Computed mutations in a 72-residue minibinder against an Arabidopsis SUMO protein

The target is the ubiquitin-like domain of small ubiquitin-related modifier 3 from Arabidopsis thaliana, a small protein that cells attach to other proteins. Every structure here is modelled, and every reported effect rests on how a structure prediction model scores the interface, not on a measurement. Whether any of these designs really binds is unknown.

Target sequence: AHVILKVKSQDGDEVLFKNKKSAPLKKLMYVYCDRRGLKLDAFAFIFNGARIGGLETPDELDMEDGDVIDACRAMSGG
Starting binder sequence: PSAAEVRRSAVRTAKEAVEVKDGLPARLLRYERPSARRAVLIFQVGGRQVRVDALLDPDGDVVMIVIRPHPQ

In the starting model, the binder uses its first helix and its fourth strand. The strand runs beside the target strand that holds Glu14 to Lys18: the backbones of binder Val63 and Ile65 hydrogen-bond with the target's Lys18 and Leu16. Between them, binder Met64 reaches Val15, Phe17, Val31 and Arg35 of the target, while Val66 lies on Val15 and Ile67 on Leu16. On the helix, Thr13 hydrogen-bonds to the target's Lys18, Lys21 forms a salt bridge with Glu14, and Glu16 rests on Ile4 but sits near Asp65, which is also negative. This design is the first parent sequence.

The first variant carries Glu16Arg + Val66Ile + Ile67Tyr. Predicted affinity is about the same, so the parent sequence stays. In the helix, Glu16 touches the target's Ile4 close to the like charge of Asp65; Arg16 keeps Ile4, forms a salt bridge with Asp65 and hydrogen-bonds to the backbone of His2. In strand 4, Ile66 adds Arg35 to the contact with Val15, and Tyr67 stays on Leu16. The opposite charge suits Asp65, but any benefit may be offset elsewhere.

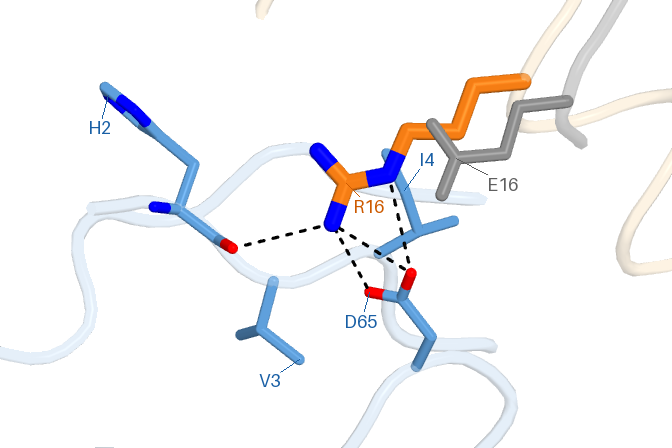
Close-up of Glu16Arg, with the old side chain gray, the new one orange and the target's His2, Val3, Ile4 and Asp65 blue. Throughout, dashed lines are the polar contacts of just the one model drawn; only those that persist from model to model count as bonds in the text.

Next comes Glu16Asp + Ala17Asn + Leu55Ile, and predicted affinity is far lower. The parent's Glu16 lies on the target's Ile4, its helix neighbor Ala17 only grazes Leu16, and Leu55 in strand 3 makes slight contact with Val31. The variant's interface is modelled too uncertainly for new contacts to be read. Asparagine's polarity probably suits the nonpolar Leu16 poorly, though the three mutations cannot be separated.

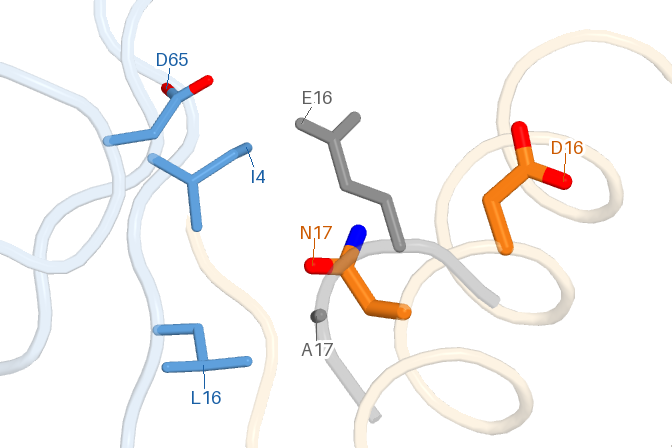
Close-up of Glu16Asp and Ala17Asn, with the target's Ile4, Leu16 and Asp65.

Ser9Asn, tested alone, is predicted to impair binding. Ser9 is in the first helix, at the edge of the interface, where it lightly touches the target's Lys18. Asn9 holds no lasting contact with the target. Losing that light touch may contribute, but it is a thin explanation, and the parent sequence is kept.

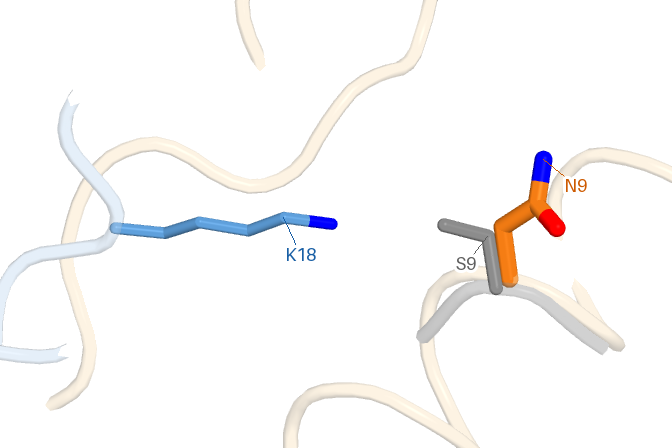
Close-up of Ser9Asn, with the target's Lys18.

Lys21Arg, another single mutation in the helix, also gives lower predicted affinity. Lys21 pairs with the target's Glu14 in a salt bridge. Arg21 has the same positive charge but no stable contact in the model, so the loss of that ion pair is the likely reason. The parent sequence keeps its lysine.

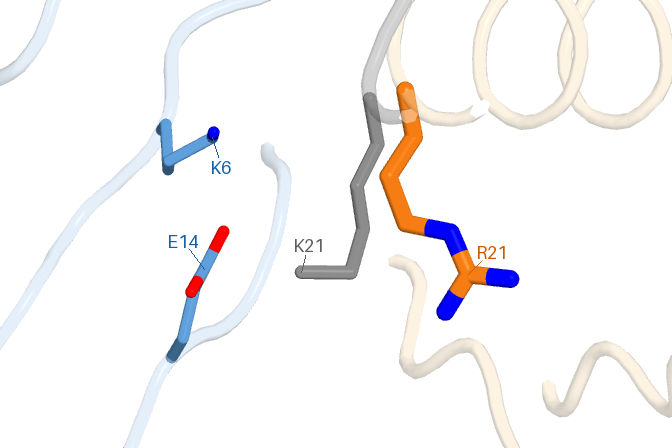
Close-up of Lys21Arg, with the target's Lys6 and Glu14.

Asp22Glu, one residue further along the helix, is predicted to improve binding. Neither the aspartate nor the glutamate has a steady contact with the target, and the charge is unchanged. The contacts therefore leave the gain unexplained. Glu22 is carried forward in the new parent sequence.

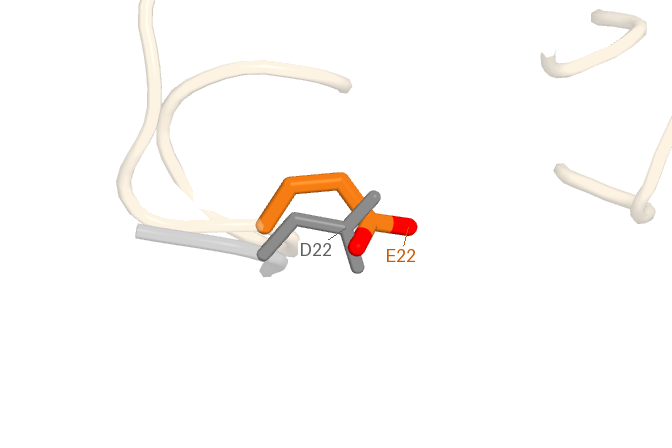
Close-up of Asp22Glu, where no target residue is near enough to be drawn.

Pro34Met, in the binder's first strand, is predicted to be harmless: affinity comes out about level with the parent sequence, which stays as it is. Both side chains lie away from the target, which fits the small effect.

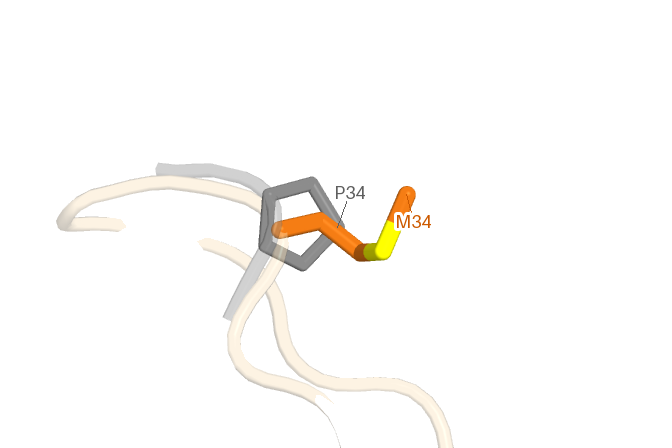
Close-up of Pro34Met, where no target residue is near enough to be drawn.

The next variant combines Asp57Asn + Val63Phe + Met64Leu + Ile65Ala. Its predicted affinity is far lower. Asp57, in a loop, only skims the target's Lys27, but the other three sit in the central strand: Val63 and Ile65 supply the backbone hydrogen bonds to Lys18 and Leu16, and Met64 covers Val15, Phe17, Val31 and Arg35. The new side chains cannot be placed reliably. Changing the size of three neighboring side chains probably disturbs this strand, but no single culprit can be named, and the parent sequence stands.

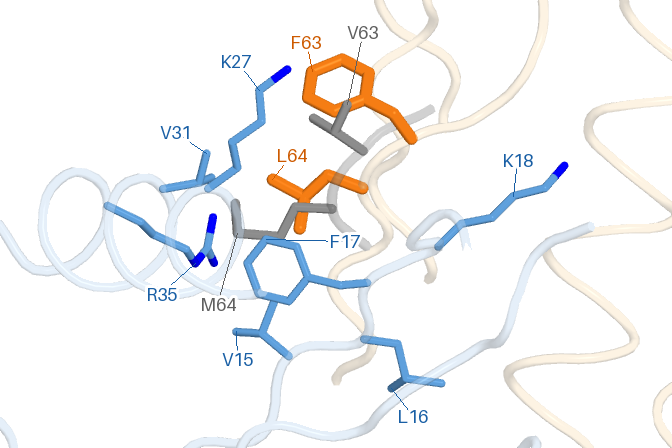
Close-up of Val63Phe and Met64Leu, with the target's Val15, Leu16, Phe17, Lys18, Lys27, Val31 and Arg35.

Val62Leu is a single mutation in the loop just before strand 4, and it is predicted to be very harmful. Valine and leucine alike make only marginal contact with the target's Lys18, and Ile65 even gains contact with Leu16. The contacts do not account for the large loss. The parent sequence retains Val62.

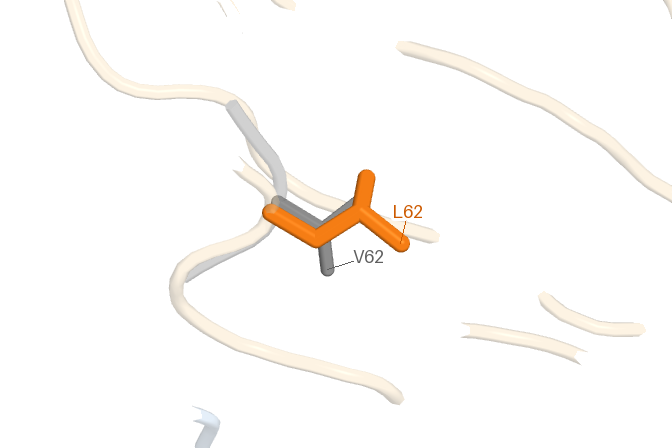
Close-up of Val62Leu, where no target residue is near enough to be drawn.

Lys21Phe + Asp57Tyr + Val62Asn + Val63Tyr follows, again with far lower predicted affinity. In the parent sequence, Lys21 bridges to the target's Glu14, Asp57 brushes Lys27, Val62 grazes Lys18, and the backbone of Val63 hydrogen-bonds with Lys18. None of the replacements has a dependable position. Phenylalanine cannot form the salt bridge with Glu14, which may be part of the cost, and the parent sequence is unchanged.

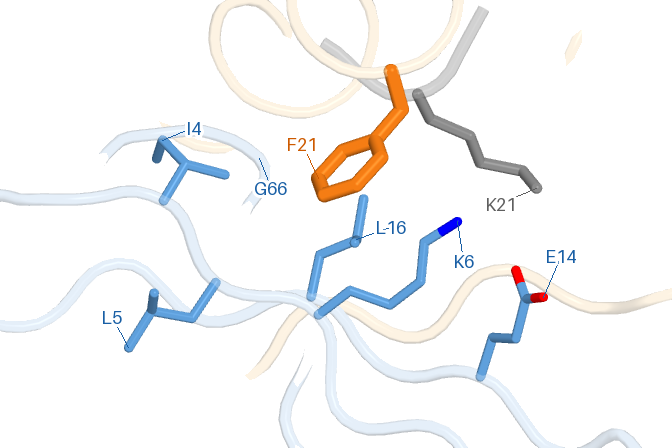
Close-up of Lys21Phe, with the target's Ile4, Leu5, Lys6, Glu14, Leu16 and Gly66.

With Ser9Asn + Leu28Phe + Asp61Glu, predicted affinity is higher. Position 9 in the helix and position 28 in the first strand show no lasting contact before or after. In the loop, Asp61 is clear of the target, while Glu61 just reaches Lys18; Arg12 also comes near that lysine, a pairing of like charges. The longer acid near a positive residue is a plausible help, but it is not isolated. Ser9Asn lowers predicted affinity when tested alone on the starting design, so its effect may depend on its surroundings. All three mutations enter the parent sequence.

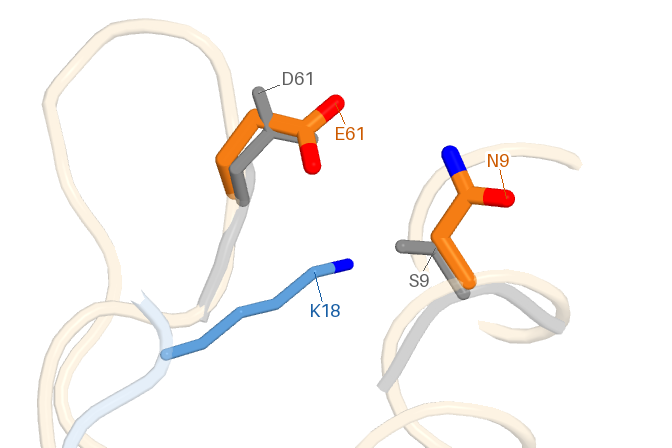
Close-up of Ser9Asn and Asp61Glu, with the target's Lys18.

Ala17Val + Lys21Val + Val66Asp is predicted to impair binding severely. In the helix, Val17 settles more firmly on the target's Ile4 and Leu16 than Ala17 does, and Val21 keeps the parent's contact with Leu16 but loses the salt bridge with Glu14. In strand 4, Val66 lies against Val15, whereas Asp66 has only slight contact with Val15 and Glu14. The hydrogen bond from Thr13 to Lys18 disappears too. An acid beside Glu14 and a nonpolar valine is a likely part of the problem, though the mutations come together. The parent sequence remains.

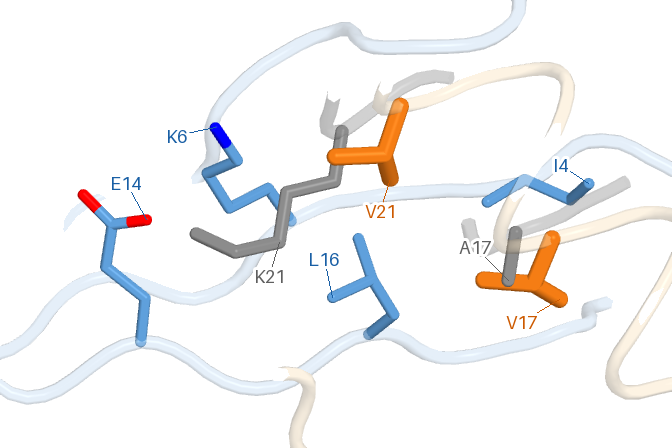
Close-up of Ala17Val and Lys21Val, with the target's Ile4, Lys6, Glu14 and Leu16.

Thr13Ile + Ala14Met + Pro34Met + Arg37Asp brings a large rise in predicted affinity. Helix residue Thr13 both hydrogen-bonds to and lies against the target's Lys18; Ile13 gives up the hydrogen bond and keeps the side-chain contact. Met14 in the helix, Met34 in the first strand and Asp37 in a loop have no steady contact, like the residues they replace. Elsewhere, Glu16 gains contact with His2, Ile65 gains Leu16, and Arg12 no longer crowds Lys18. Relief of that like-charge approach may help, but the gain cannot be assigned to one mutation. All four join the parent sequence.

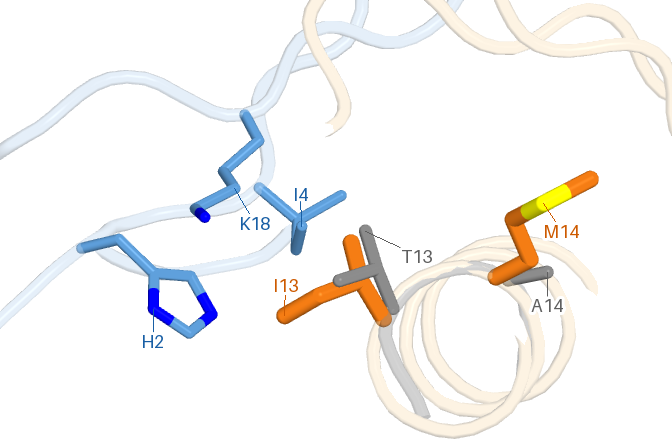
Close-up of Thr13Ile and Ala14Met, with the target's His2, Ile4 and Lys18.

Glu16Ile + Asp61 restored from glutamate (Glu61Asp) + Met64Leu + Ile65Thr yields far lower predicted affinity. In the parent sequence, Glu16 hydrogen-bonds to the target's His2 and touches Ile4, Glu61 forms a salt bridge with Lys18, Met64 spans Val15, Phe17, Val31 and Arg35, and Ile65 adds side-chain contact with Leu16 to its backbone hydrogen bond. The replacements have no trustworthy placement. Isoleucine cannot provide glutamate's side-chain hydrogen bond, one possible cost among several. The parent sequence stays.

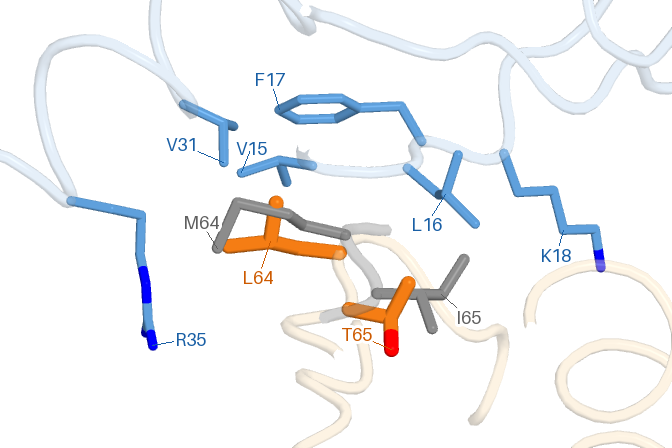
Close-up of Met64Leu and Ile65Thr, with the target's Val15, Leu16, Phe17, Lys18, Val31 and Arg35.

Ile13Val + Lys21Phe + Met64Tyr + Ile65Val is likewise predicted to be very harmful. The helix loses Ile13, which lies on the target's Lys18, and Lys21, which bridges to Glu14 and touches Leu16. The strand loses Met64 from its nonpolar surroundings and Ile65 from Leu16. The new arrangement is too uncertain to interpret; removing the positive charge opposite Glu14 is a likely contributor. Nothing is carried forward.

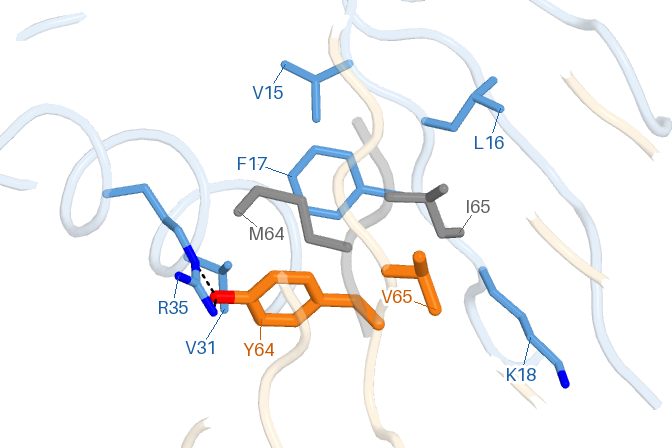
Close-up of Met64Tyr and Ile65Val, with the target's Val15, Leu16, Phe17, Lys18, Val31 and Arg35.

For Glu16Gln + Lys21Ser + Val62Met + Ile65Val, predicted affinity is again far lower. Gln16 leaves the target's His2 and Ile4 for a faint touch on Lys18. Ser21 retains Leu16 but not the salt bridge with Glu14. In the loop, Met62 gains Phe17, Asn19, Lys27 and Val31, and Val65 preserves both of the parent's contacts with Leu16. Meanwhile, Glu61 loses its salt bridge with Lys18, Val63 loses Val31, and Arg12 again approaches Lys18. The lost ion pairs probably outweigh the added nonpolar contact, and the parent sequence holds.

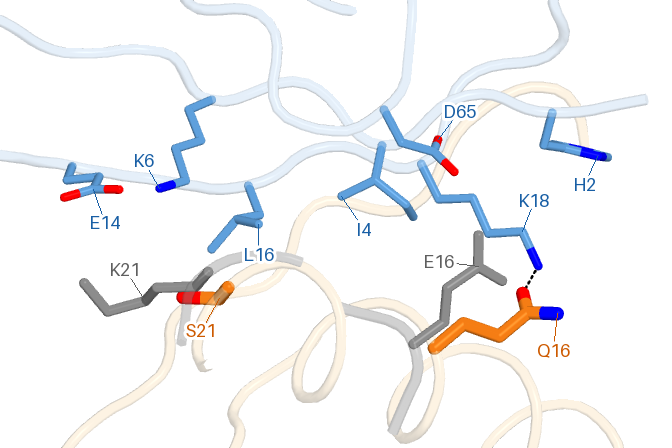
Close-up of Glu16Gln and Lys21Ser, with the target's His2, Ile4, Lys6, Glu14, Leu16, Lys18 and Asp65.

Glu16Asp + Val62Ala + Ile65Leu also has far lower predicted affinity. Asp16 is shorter and barely meets the target's Ile4, losing His2. Ala62 makes faint contact with Lys18, Asn19 and Lys27, while Leu65 keeps its links to Leu16 and adds Phe17. Ala17 gains Ile4 and Asp59 gains a salt bridge with Lys27, but Arg38 nears the like charge of Arg35, Glu61 loses its salt bridge with Lys18, and Val63 loses Val31. The shorter acid's reduced reach is one likely cause. The parent sequence is unchanged.

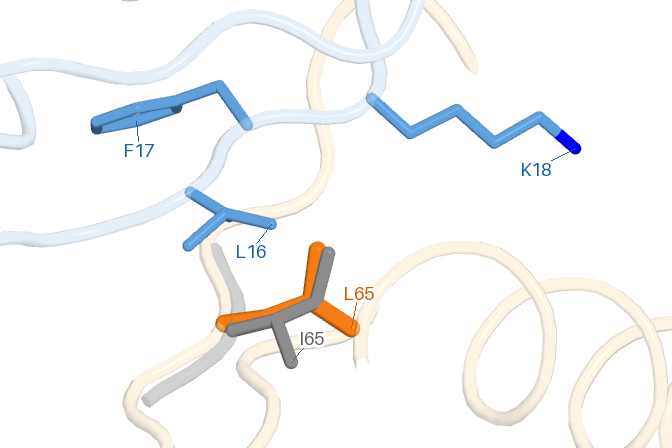
Close-up of Ile65Leu, with the target's Leu16, Phe17 and Lys18.

The best design overall is therefore the parent sequence formed by Thr13Ile + Ala14Met + Pro34Met + Arg37Asp, on top of Asp22Glu and Ser9Asn + Leu28Phe + Asp61Glu. Its predicted affinity is far higher than that of the starting design.

Final binder sequence: PSAAEVRRNAVRIMKEAVEVKEGLPARFLRYERMSADRAVLIFQVGGRQVRVDALLDPDGEVVMIVIRPHPQ

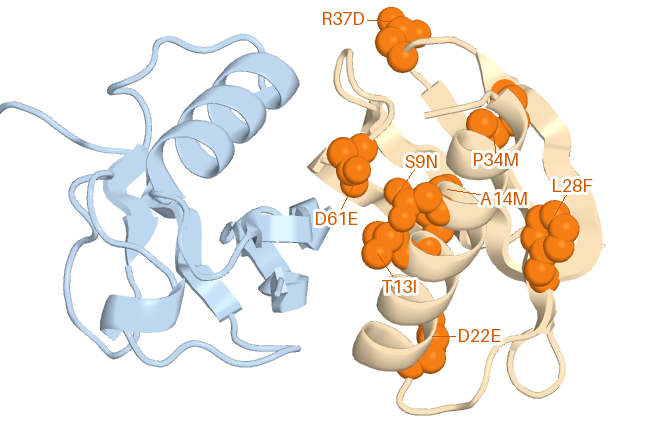
The whole final complex, with the target pale blue, the binder pale orange and the side chains that differ from the start shown as orange spheres.

The predictions favor a binder whose strand 4 pairs with the target's Leu16 and Lys18 through the backbones of Val63 and Ile65, with Met64 over Val15, Phe17, Val31 and Arg35. Every variant that changes positions 63, 64 or 65 does far worse, always alongside other mutations, so the need for these exact side chains is likely but not isolated. Position 66 favors a nonpolar side chain against Val15: isoleucine is tolerated in company, while aspartate appears only in a much weaker combination. Position 67 accepts tyrosine on Leu16 in that same harmless company. Val62 is best left alone, since even leucine is costly by itself, for reasons the contacts do not show.

On the helix, Lys21 suits Glu14, and arginine does not replace it despite the shared charge. Glu16 is favored beside His2 and Ile4; arginine is tolerated in one combination, but aspartate, glutamine and isoleucine occur only in much weaker ones. A nonpolar Ile13 against Lys18 and an acidic Glu61 reaching the same lysine belong to the best design, though neither is proven alone. What to avoid, on these predictions, is losing the partner of Glu14, placing an acid by Glu14 and Val15, or reshaping the central strand at several positions at once.